# Changing a nanobody against an N-acetyltransferase domain protein

The target is an N-acetyltransferase domain-containing protein from Microbacteriaceae.

Target sequence: MTDQTGDSGQTGDSGPEPTGNTVDVRDNPGEQRFEAWFGGELAGIAFYQLQAGQLTFTHTEVQPGFEGHGIGGALANGALTAARASGAPVVPLCPFIADYIRKHPAFLDLVPGPVQKRLEL

Starting nanobody, numbered sequentially along the chain: QVQLQESGGGSVQAGGSLTLSCAASGYPLKYYAVGWFRQAPGKENEGVAAISSSGGTTTYADSVKGRFTISRDNAKDTVYLRMNSLKPEDTAIYYCASAFRAGLNPRRYFYWGQGTQVTVSS

Backbone model:
Amino acid sequence: MTDQTGDSGQTGDSGPEPTGNTVDVRDNPGEQRFEAWFGGELAGIAFYQLQAGQLTFTHTEVQPGFEGHGIGGALANGALTAARASGAPVVPLCPFIADYIRKHPAFLDLVPGPVQKRLEL
Amino acid sequence: QVQLQESGGGSVQAGGSLTLSCAASGYPLKYYAVGWFRQAPGKENEGVAAISSSGGTTTYADSVKGRFTISRDNAKDTVYLRMNSLKPEDTAIYYCASAFRAGLNPRRYFYWGQGTQVTVSS
């Protein structure tokens, strides 16, 4: 259980930045996961199931050794942004994504009302 | 933390078969690519076979192609290495390891089992 912070404002906060250190979030439908790429490494994953147009997030993890680079927050942001763009409702069963939504309520409208109540969002 | 456990090692005559299993307690292995690696005495760790988390991609070292098969049963959260037509050169400690990407480079793997001995007699 890698500790994943949902607050990773560090990327880009330092003024004029050097930067081979941005987090690139990609969808990999063949593996049914969003992927966070950092420095050429696959540093994080958020697994989903897509059924009947609904995205259910089931497991999120940052690779050991990649803590403290904002990987988890970028991954959640990228995955939820992609869900919004596709029009897919979100069921955040993975605790990391659920907690991210609690901290970033602009994404709450992606989650169906009954699910919001069940997960106490 | 993930703990991987190999099983199925042992001794066999040349030409024989063994099947190794890799499981993780308390953590779903289905979210990871898994690789099998081996280390013979005096040699470096060598990638043998790897499988993606979905099972849709497999890769093999040239030395084992056609003889070894990696597979997974994600309902049982287990990865297998079936080893047929074993040769004395296959004698080694075999390790499973997990990563996000399947491949034969041990440096990309971040959780490792303790190893199981395979011995192939002439």
């Amino acid at each position: 259980m890698t500790d994943q912070t949902g607050d990773s404002g560090q990327t880009g906060d330092s003024g004029p930045e050097p930067t081979g250190n941005t987090v690139d979030v990609r969808d990999n439908p063949g593996e049914q996961r969003f992927e966070a790429w950092f420095g050429g490494e696959l540093a994080g994953i958020a697994f989903y199931q897509l059924q009947a147009g609904q995205l259910t997030f089931t497991h999120t993890e940052v690779q050991p050794g990649f803590e403290g680079h904002g990987i988890g927050g970028a991954l959640a942001n990228g995955a939820l942004t992609a869900a919004r763009a596709s029009g897919a409702p979100v069921v955040p069963l993975c605790p990391f994504i659920a907690d991210y939504i609690r901290k970033h309520p602009a994404f709450l409208d992606l989650v169906p009302g009954p699910v919001q109540k069940r997960l106490e969002l | 933390q993930v703990q991987l456990q190999e099983s199925g090692g042992g001794s066999v005559q040349a030409g024989g078969s063994l099947t190794l299993s890799c499981a993780a307690s308390g953590y779903p292995l289905k979210y990871y690519a898994v690789g099998w690696f081996r280390q013979a005495p005096g040699k470096e760790n060598e990638g043998v076979a790897a499988i993606s988390s979905s099972g849709g991609t497999t890769t093999y070292a040239d030395s084992v192609k056609g003889r070894f098969t990696i597979s997974r049963d994600n309902a049982k959260d287990t990865v297998y290495l079936r080893m047929n037509s074993l040769k004395p050169e296959d004698t080694a400690i075999y390790y499973c390891a997990s990563a996000f990407r399947a491949g034969l480079n041990p440096r990309r793997y971040f959780y490792w089992g303790q190893g199981t001995q395979v011995t192939v007699s002439s």

All structures and shifts in binding described here were computed, not measured.

## Trial 1: Phe100 to Leu

The nanobody's Phe100, in CDR3, was changed to Leu. It had made a backbone hydrogen bond to the target's Arg33 and lain against Leu42, Ala43, Gly44, Ile45, Glu61, Val62 and Gln63. The variant was predicted to bind far worse and was discarded. It could not be placed reliably on the target, suggesting that a branched aliphatic group could not replace the flat ring here.

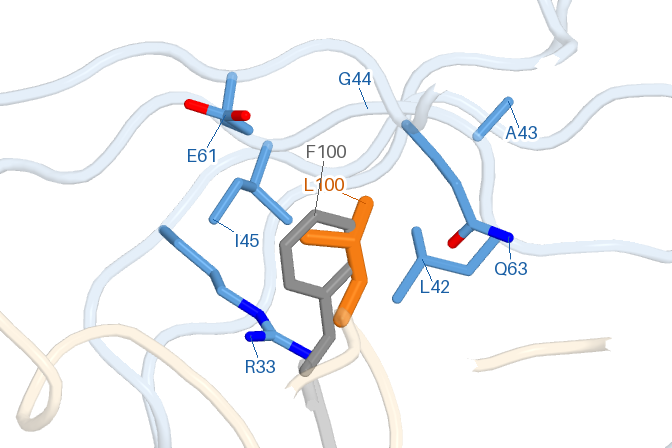
Phe100 to Leu near the target's Arg33, Leu42, Ile45 and Glu61, with the old side chain gray, the new one orange and target residues blue. In every panel, a dashed line is a polar contact in that particular model; only those that persist from model to model count as bonds in the text.

## Trial 2: Ser54 to Ile

In CDR2, Ser54 had hydrogen-bonded to the target's Glu31 through both backbone and side chain. With Ile in its place, the nanobody was predicted to bind better, and this became the parent sequence, the basis for further changes. Ile54 kept the backbone bond and rested against the target's Glu31, Gln32 and Phe47, while neighboring Gly55 gained a backbone bond to Glu31. The added nonpolar contact probably outweighed the lost hydroxyl.

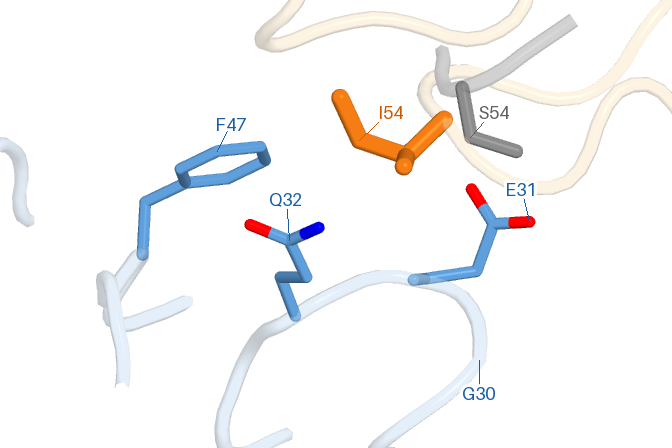
Ser54 to Ile, with the target's Glu31, Gln32 and Phe47.

## Trial 3: Tyr27 to Gly

Tyr27 in CDR1, which in the parent sequence touched the target's His59, was replaced by Gly. Predicted binding improved, and the change was carried forward alongside Ile54. Gly27 made no lasting contact with the target, so the contacts did not explain the gain. Glycine may have let the loop settle more comfortably.

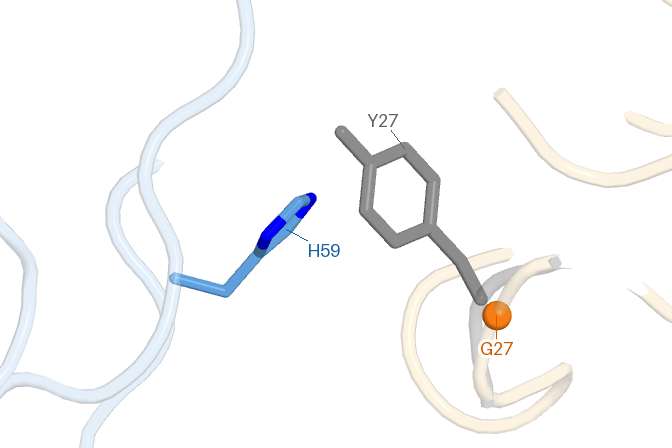
Tyr27 to Gly, with the target's His59.

## Trial 4: Tyr111 to Phe

This change removed the hydroxyl from Tyr111, a CDR3 residue that in the parent sequence hydrogen-bonded to the target's Glu61 and leaned on Pro64. The variant was predicted to bind worse, so Tyr stayed. Phe111 still met Pro64 but could not bond to Glu61, the likely cause of the decline.

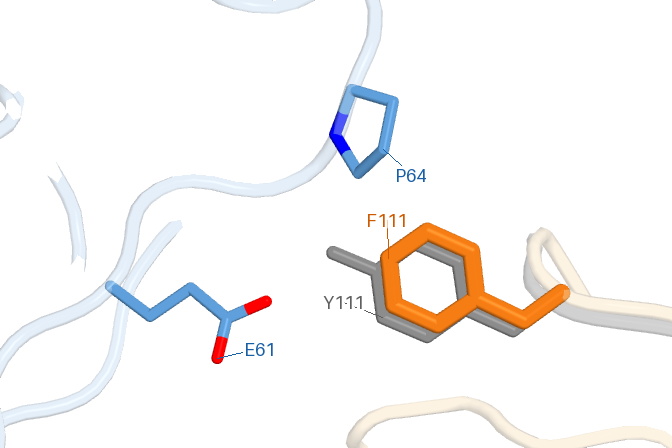
Tyr111 to Phe, with the target's Glu61 and Pro64.

## Trial 5: Ser52 to Lys

Ser52 in CDR2, a hydrogen-bond partner of the target's Glu31, became Lys. Binding was predicted to be worse, and the change was dropped. Lys52 lay against Glu31 and formed a salt bridge with it, but the nanobody's Ser53 and Ile54 lost their backbone bonds to that glutamate. Its Lys30 also lost a contact with the target's Phe47. The long side chain seemed to disturb a close-fitting loop, at a cost the charge pair did not repay.

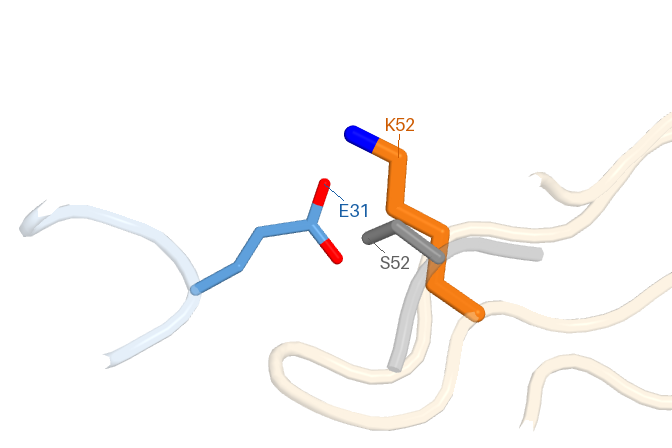
Ser52 to Lys, with the target's Glu31.

## Trial 6: Tyr32 to Lys

Tyr32 in CDR1 had both rested on the target's Glu61 and hydrogen-bonded to it. Putting Lys there gave a nanobody predicted to bind far worse, and the parent sequence stood. Lys32 made a salt bridge with Glu61, and the nanobody's Ser53 reached the target's Phe47. However, Tyr111 lost its bond to Glu61, and Lys30 left Phe47. A flexible charged chain apparently could not supply the support of the tyrosine ring.

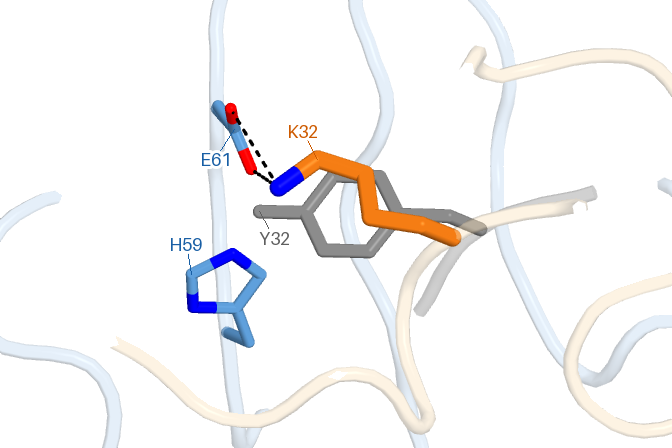
Tyr32 to Lys, with the target's His59 and Glu61.

## Trial 7: Tyr31 to Ser

The CDR1 residue Tyr31, which sat against the target's Phe47 and His59, was changed to Ser. The result was predicted to bind much worse and was set aside. Ser31 only grazed the target's Arg33, Ile45 and His59. It still offered a hydroxyl, so the missing ring, well suited to aromatic neighbors, was probably what mattered.

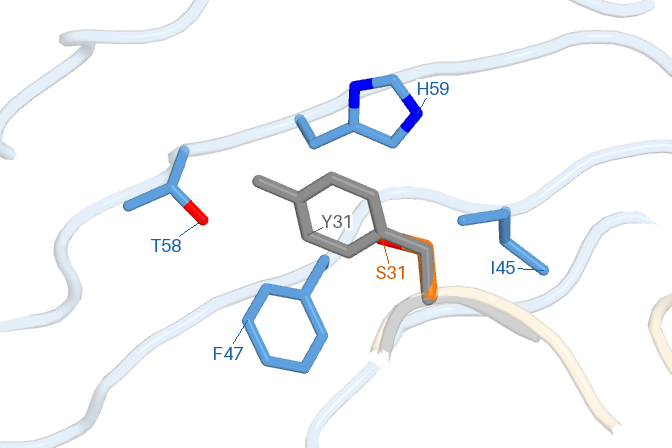
Tyr31 to Ser, with the target's Ile45, Phe47 and His59.

## Trial 8: Phe110 to Ile

Ile replaced Phe110, a CDR3 residue lying across the target's Gln63 and Pro64. This variant was predicted to bind worse and was not kept. Ile110 touched only Gln63. The nanobody's Tyr111 also came away from Glu61 and Pro64, and its Lys30 from Phe47. Aromatic rings stack well on proline, and this one may also have held its neighbor in position.

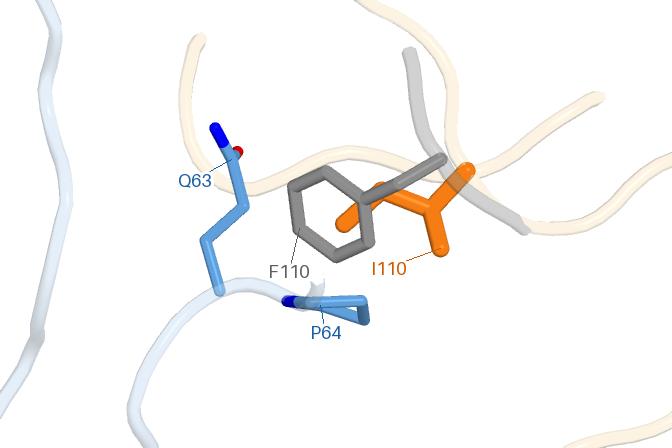
Phe110 to Ile, with the target's Gln63 and Pro64.

## Trial 9: Tyr31 to Trp

Tyr31, the nanobody's contact with the target's Phe47 and His59, was next changed to Trp. The variant was predicted to bind about as well as the parent sequence, which was retained. Trp31 met the same target residues. The site appeared to accept a larger aromatic group without rewarding the extra bulk.

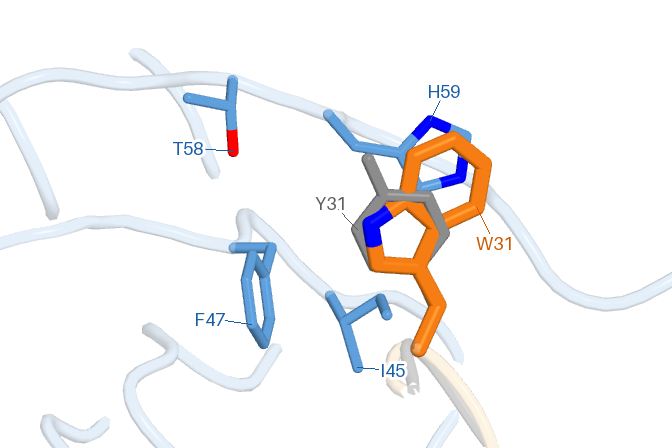
Tyr31 to Trp, with the target's Ile45, Phe47 and His59.

## Trial 10: Phe100 to Ile

Phe100, nestled between the target's Leu42 to Ile45 and Glu61 to Gln63 stretches, became Ile. The nanobody was predicted to bind far worse, and Phe remained. No dependable arrangement of the complex emerged. As with Leu, hydrophobic character without the ring's shape seemed insufficient.

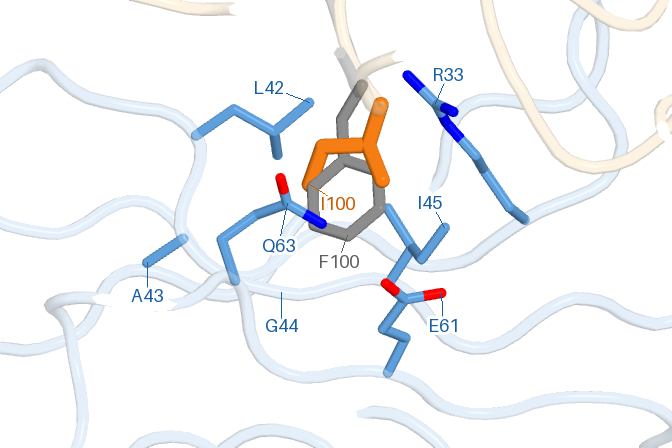
Phe100 to Ile, with the target's Arg33, Leu42, Ile45 and Glu61.

## Trial 11: Ile54 to Gly

The nanobody's Ile54, which touched the target's Glu31, Gln32 and Phe47, was changed to Gly. Without that side chain, it was predicted to bind worse, so Ile was kept. Gly54 held only its backbone bond to Glu31. Ser52 lost its bond to that glutamate, Ser53 lost its backbone bond, and Lys30 left the target's Phe47. Ile probably both covered target surface and steadied CDR2.

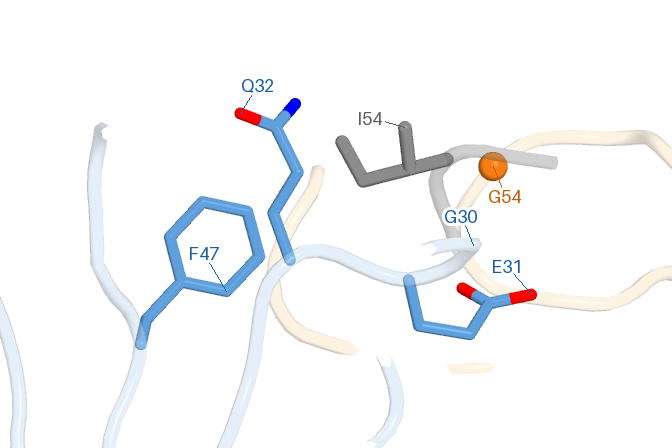
Ile54 to Gly, with the target's Glu31, Gln32 and Phe47.

## Trial 12: Phe100 to Trp

Here Trp took the place of Phe100, whose contacts included the target's Ala43, Gly44, Val62 and Gln63. Predicted binding was far worse, and the parent sequence was unchanged. Trp100 lost those contacts, though it kept the backbone bond to Arg33 and still touched Leu42, Ile45 and Glu61. The nanobody's Lys30 again left Phe47. The double ring was probably too large to sit where Phe did.

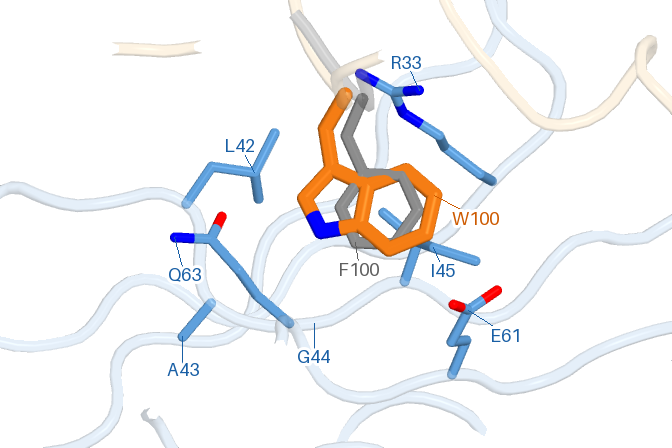
Phe100 to Trp, with the target's Arg33, Leu42, Ala43, Gly44 and Ile45.

## Trial 13: Tyr31 to Asn

Asn was substituted for Tyr31, the CDR1 ring beside the target's Phe47 and His59. The variant was predicted to bind far worse and was discarded. Its position on the target was too uncertain to read contacts from. Together with Ser and Trp, the result suggested that this site needed a broad aromatic surface.

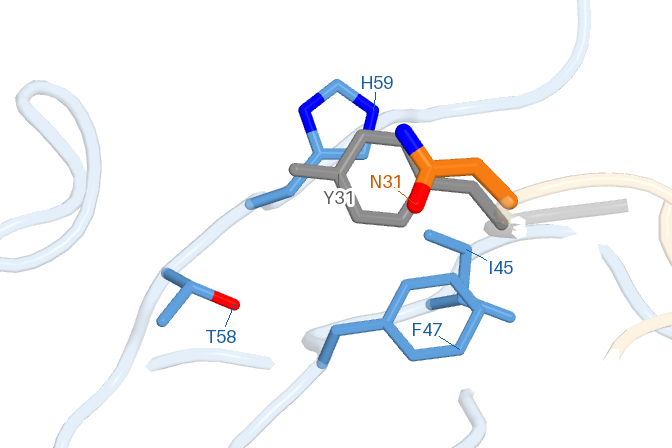
Tyr31 to Asn, with the target's Ile45, Phe47 and His59.

## Trial 14: Tyr32 to Val

The nanobody's Tyr32, which lay against and bonded to the target's Glu61, was changed to Val. This version was predicted to bind much worse, and Tyr was retained. The modelling settled on no trustworthy complex. Val, like Lys, lacked both ring and hydroxyl, so their separate contributions remained unknown.

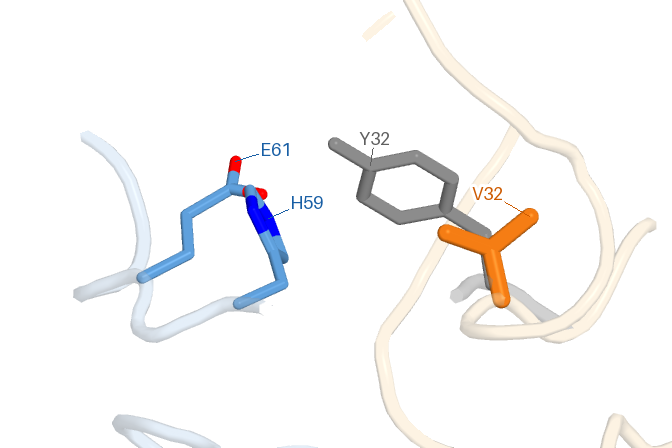
Tyr32 to Val, with the variant overlaid on the parent sequence's pose beside the target's His59 and Glu61.

## Trial 15: Phe100 to Ala

Changing Phe100 to Ala removed the ring that contacted the target's Leu42 to Ile45 and Glu61 to Gln63. The variant was predicted to bind far worse and was not adopted. It had no reliable placement on the target. A methyl group presumably left most of the site unfilled.

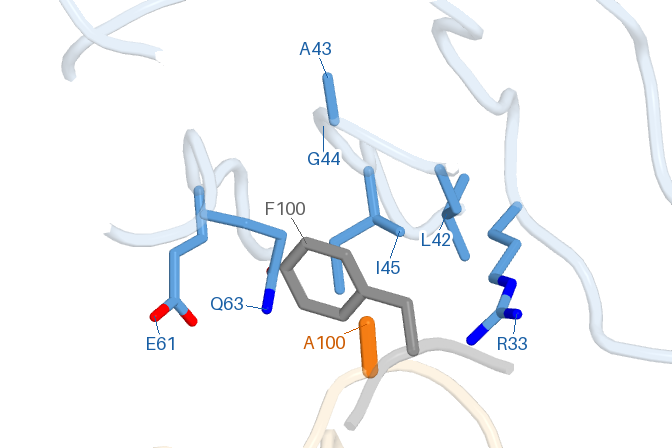
Phe100 to Ala, with the target's Arg33, Leu42, Ile45 and Glu61.

## The resulting design

The best design carried two changes, Ser54 to Ile and Tyr27 to Gly. It was predicted to bind far better than the starting nanobody, and its interface was modelled with confidence.

Final sequence: QVQLQESGGGSVQAGGSLTLSCAASGGPLKYYAVGWFRQAPGKENEGVAAISSIGGTTTYADSVKGRFTISRDNAKDTVYLRMNSLKPEDTAIYYCASAFRAGLNPRRYFYWGQGTQVTVSS

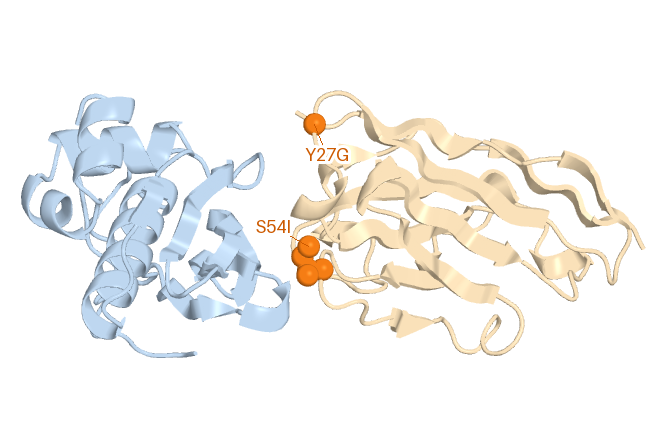
The final complex, with the target pale blue, the nanobody pale orange and the changed side chains as orange spheres.

## What this target wants from a binder

The predictions favored an interface built on aromatic residues. Nanobody position 100 called for Phe, since smaller aliphatic side chains and the larger Trp all fared far worse. Position 31 took Tyr or Trp against the target's Phe47 and His59, but not Ser or Asn. Tyr was preferred at nanobody positions 32 and 111, both bonding to the target's Glu61, and Phe at 110 beside the target's Gln63 and Pro64.

Around the target's Glu31, the predictions favored a hydrogen-bonding CDR2 loop, with small Ser at 52 and hydrophobic Ile at 54 reaching toward the target's Phe47. In CDR1, Gly was preferred to Tyr at 27, for unclear reasons. The nanobody's Arg101 touched the target's Trp37 and its Arg108 paired with Glu41, but neither was varied.

The predictions argued against stripping the rings at nanobody positions 31, 32, 100 and 110, and against placing Lys at 32 or 52 to meet a target glutamate. In both cases a salt bridge formed, yet neighboring hydrogen bonds were lost and predicted binding fell.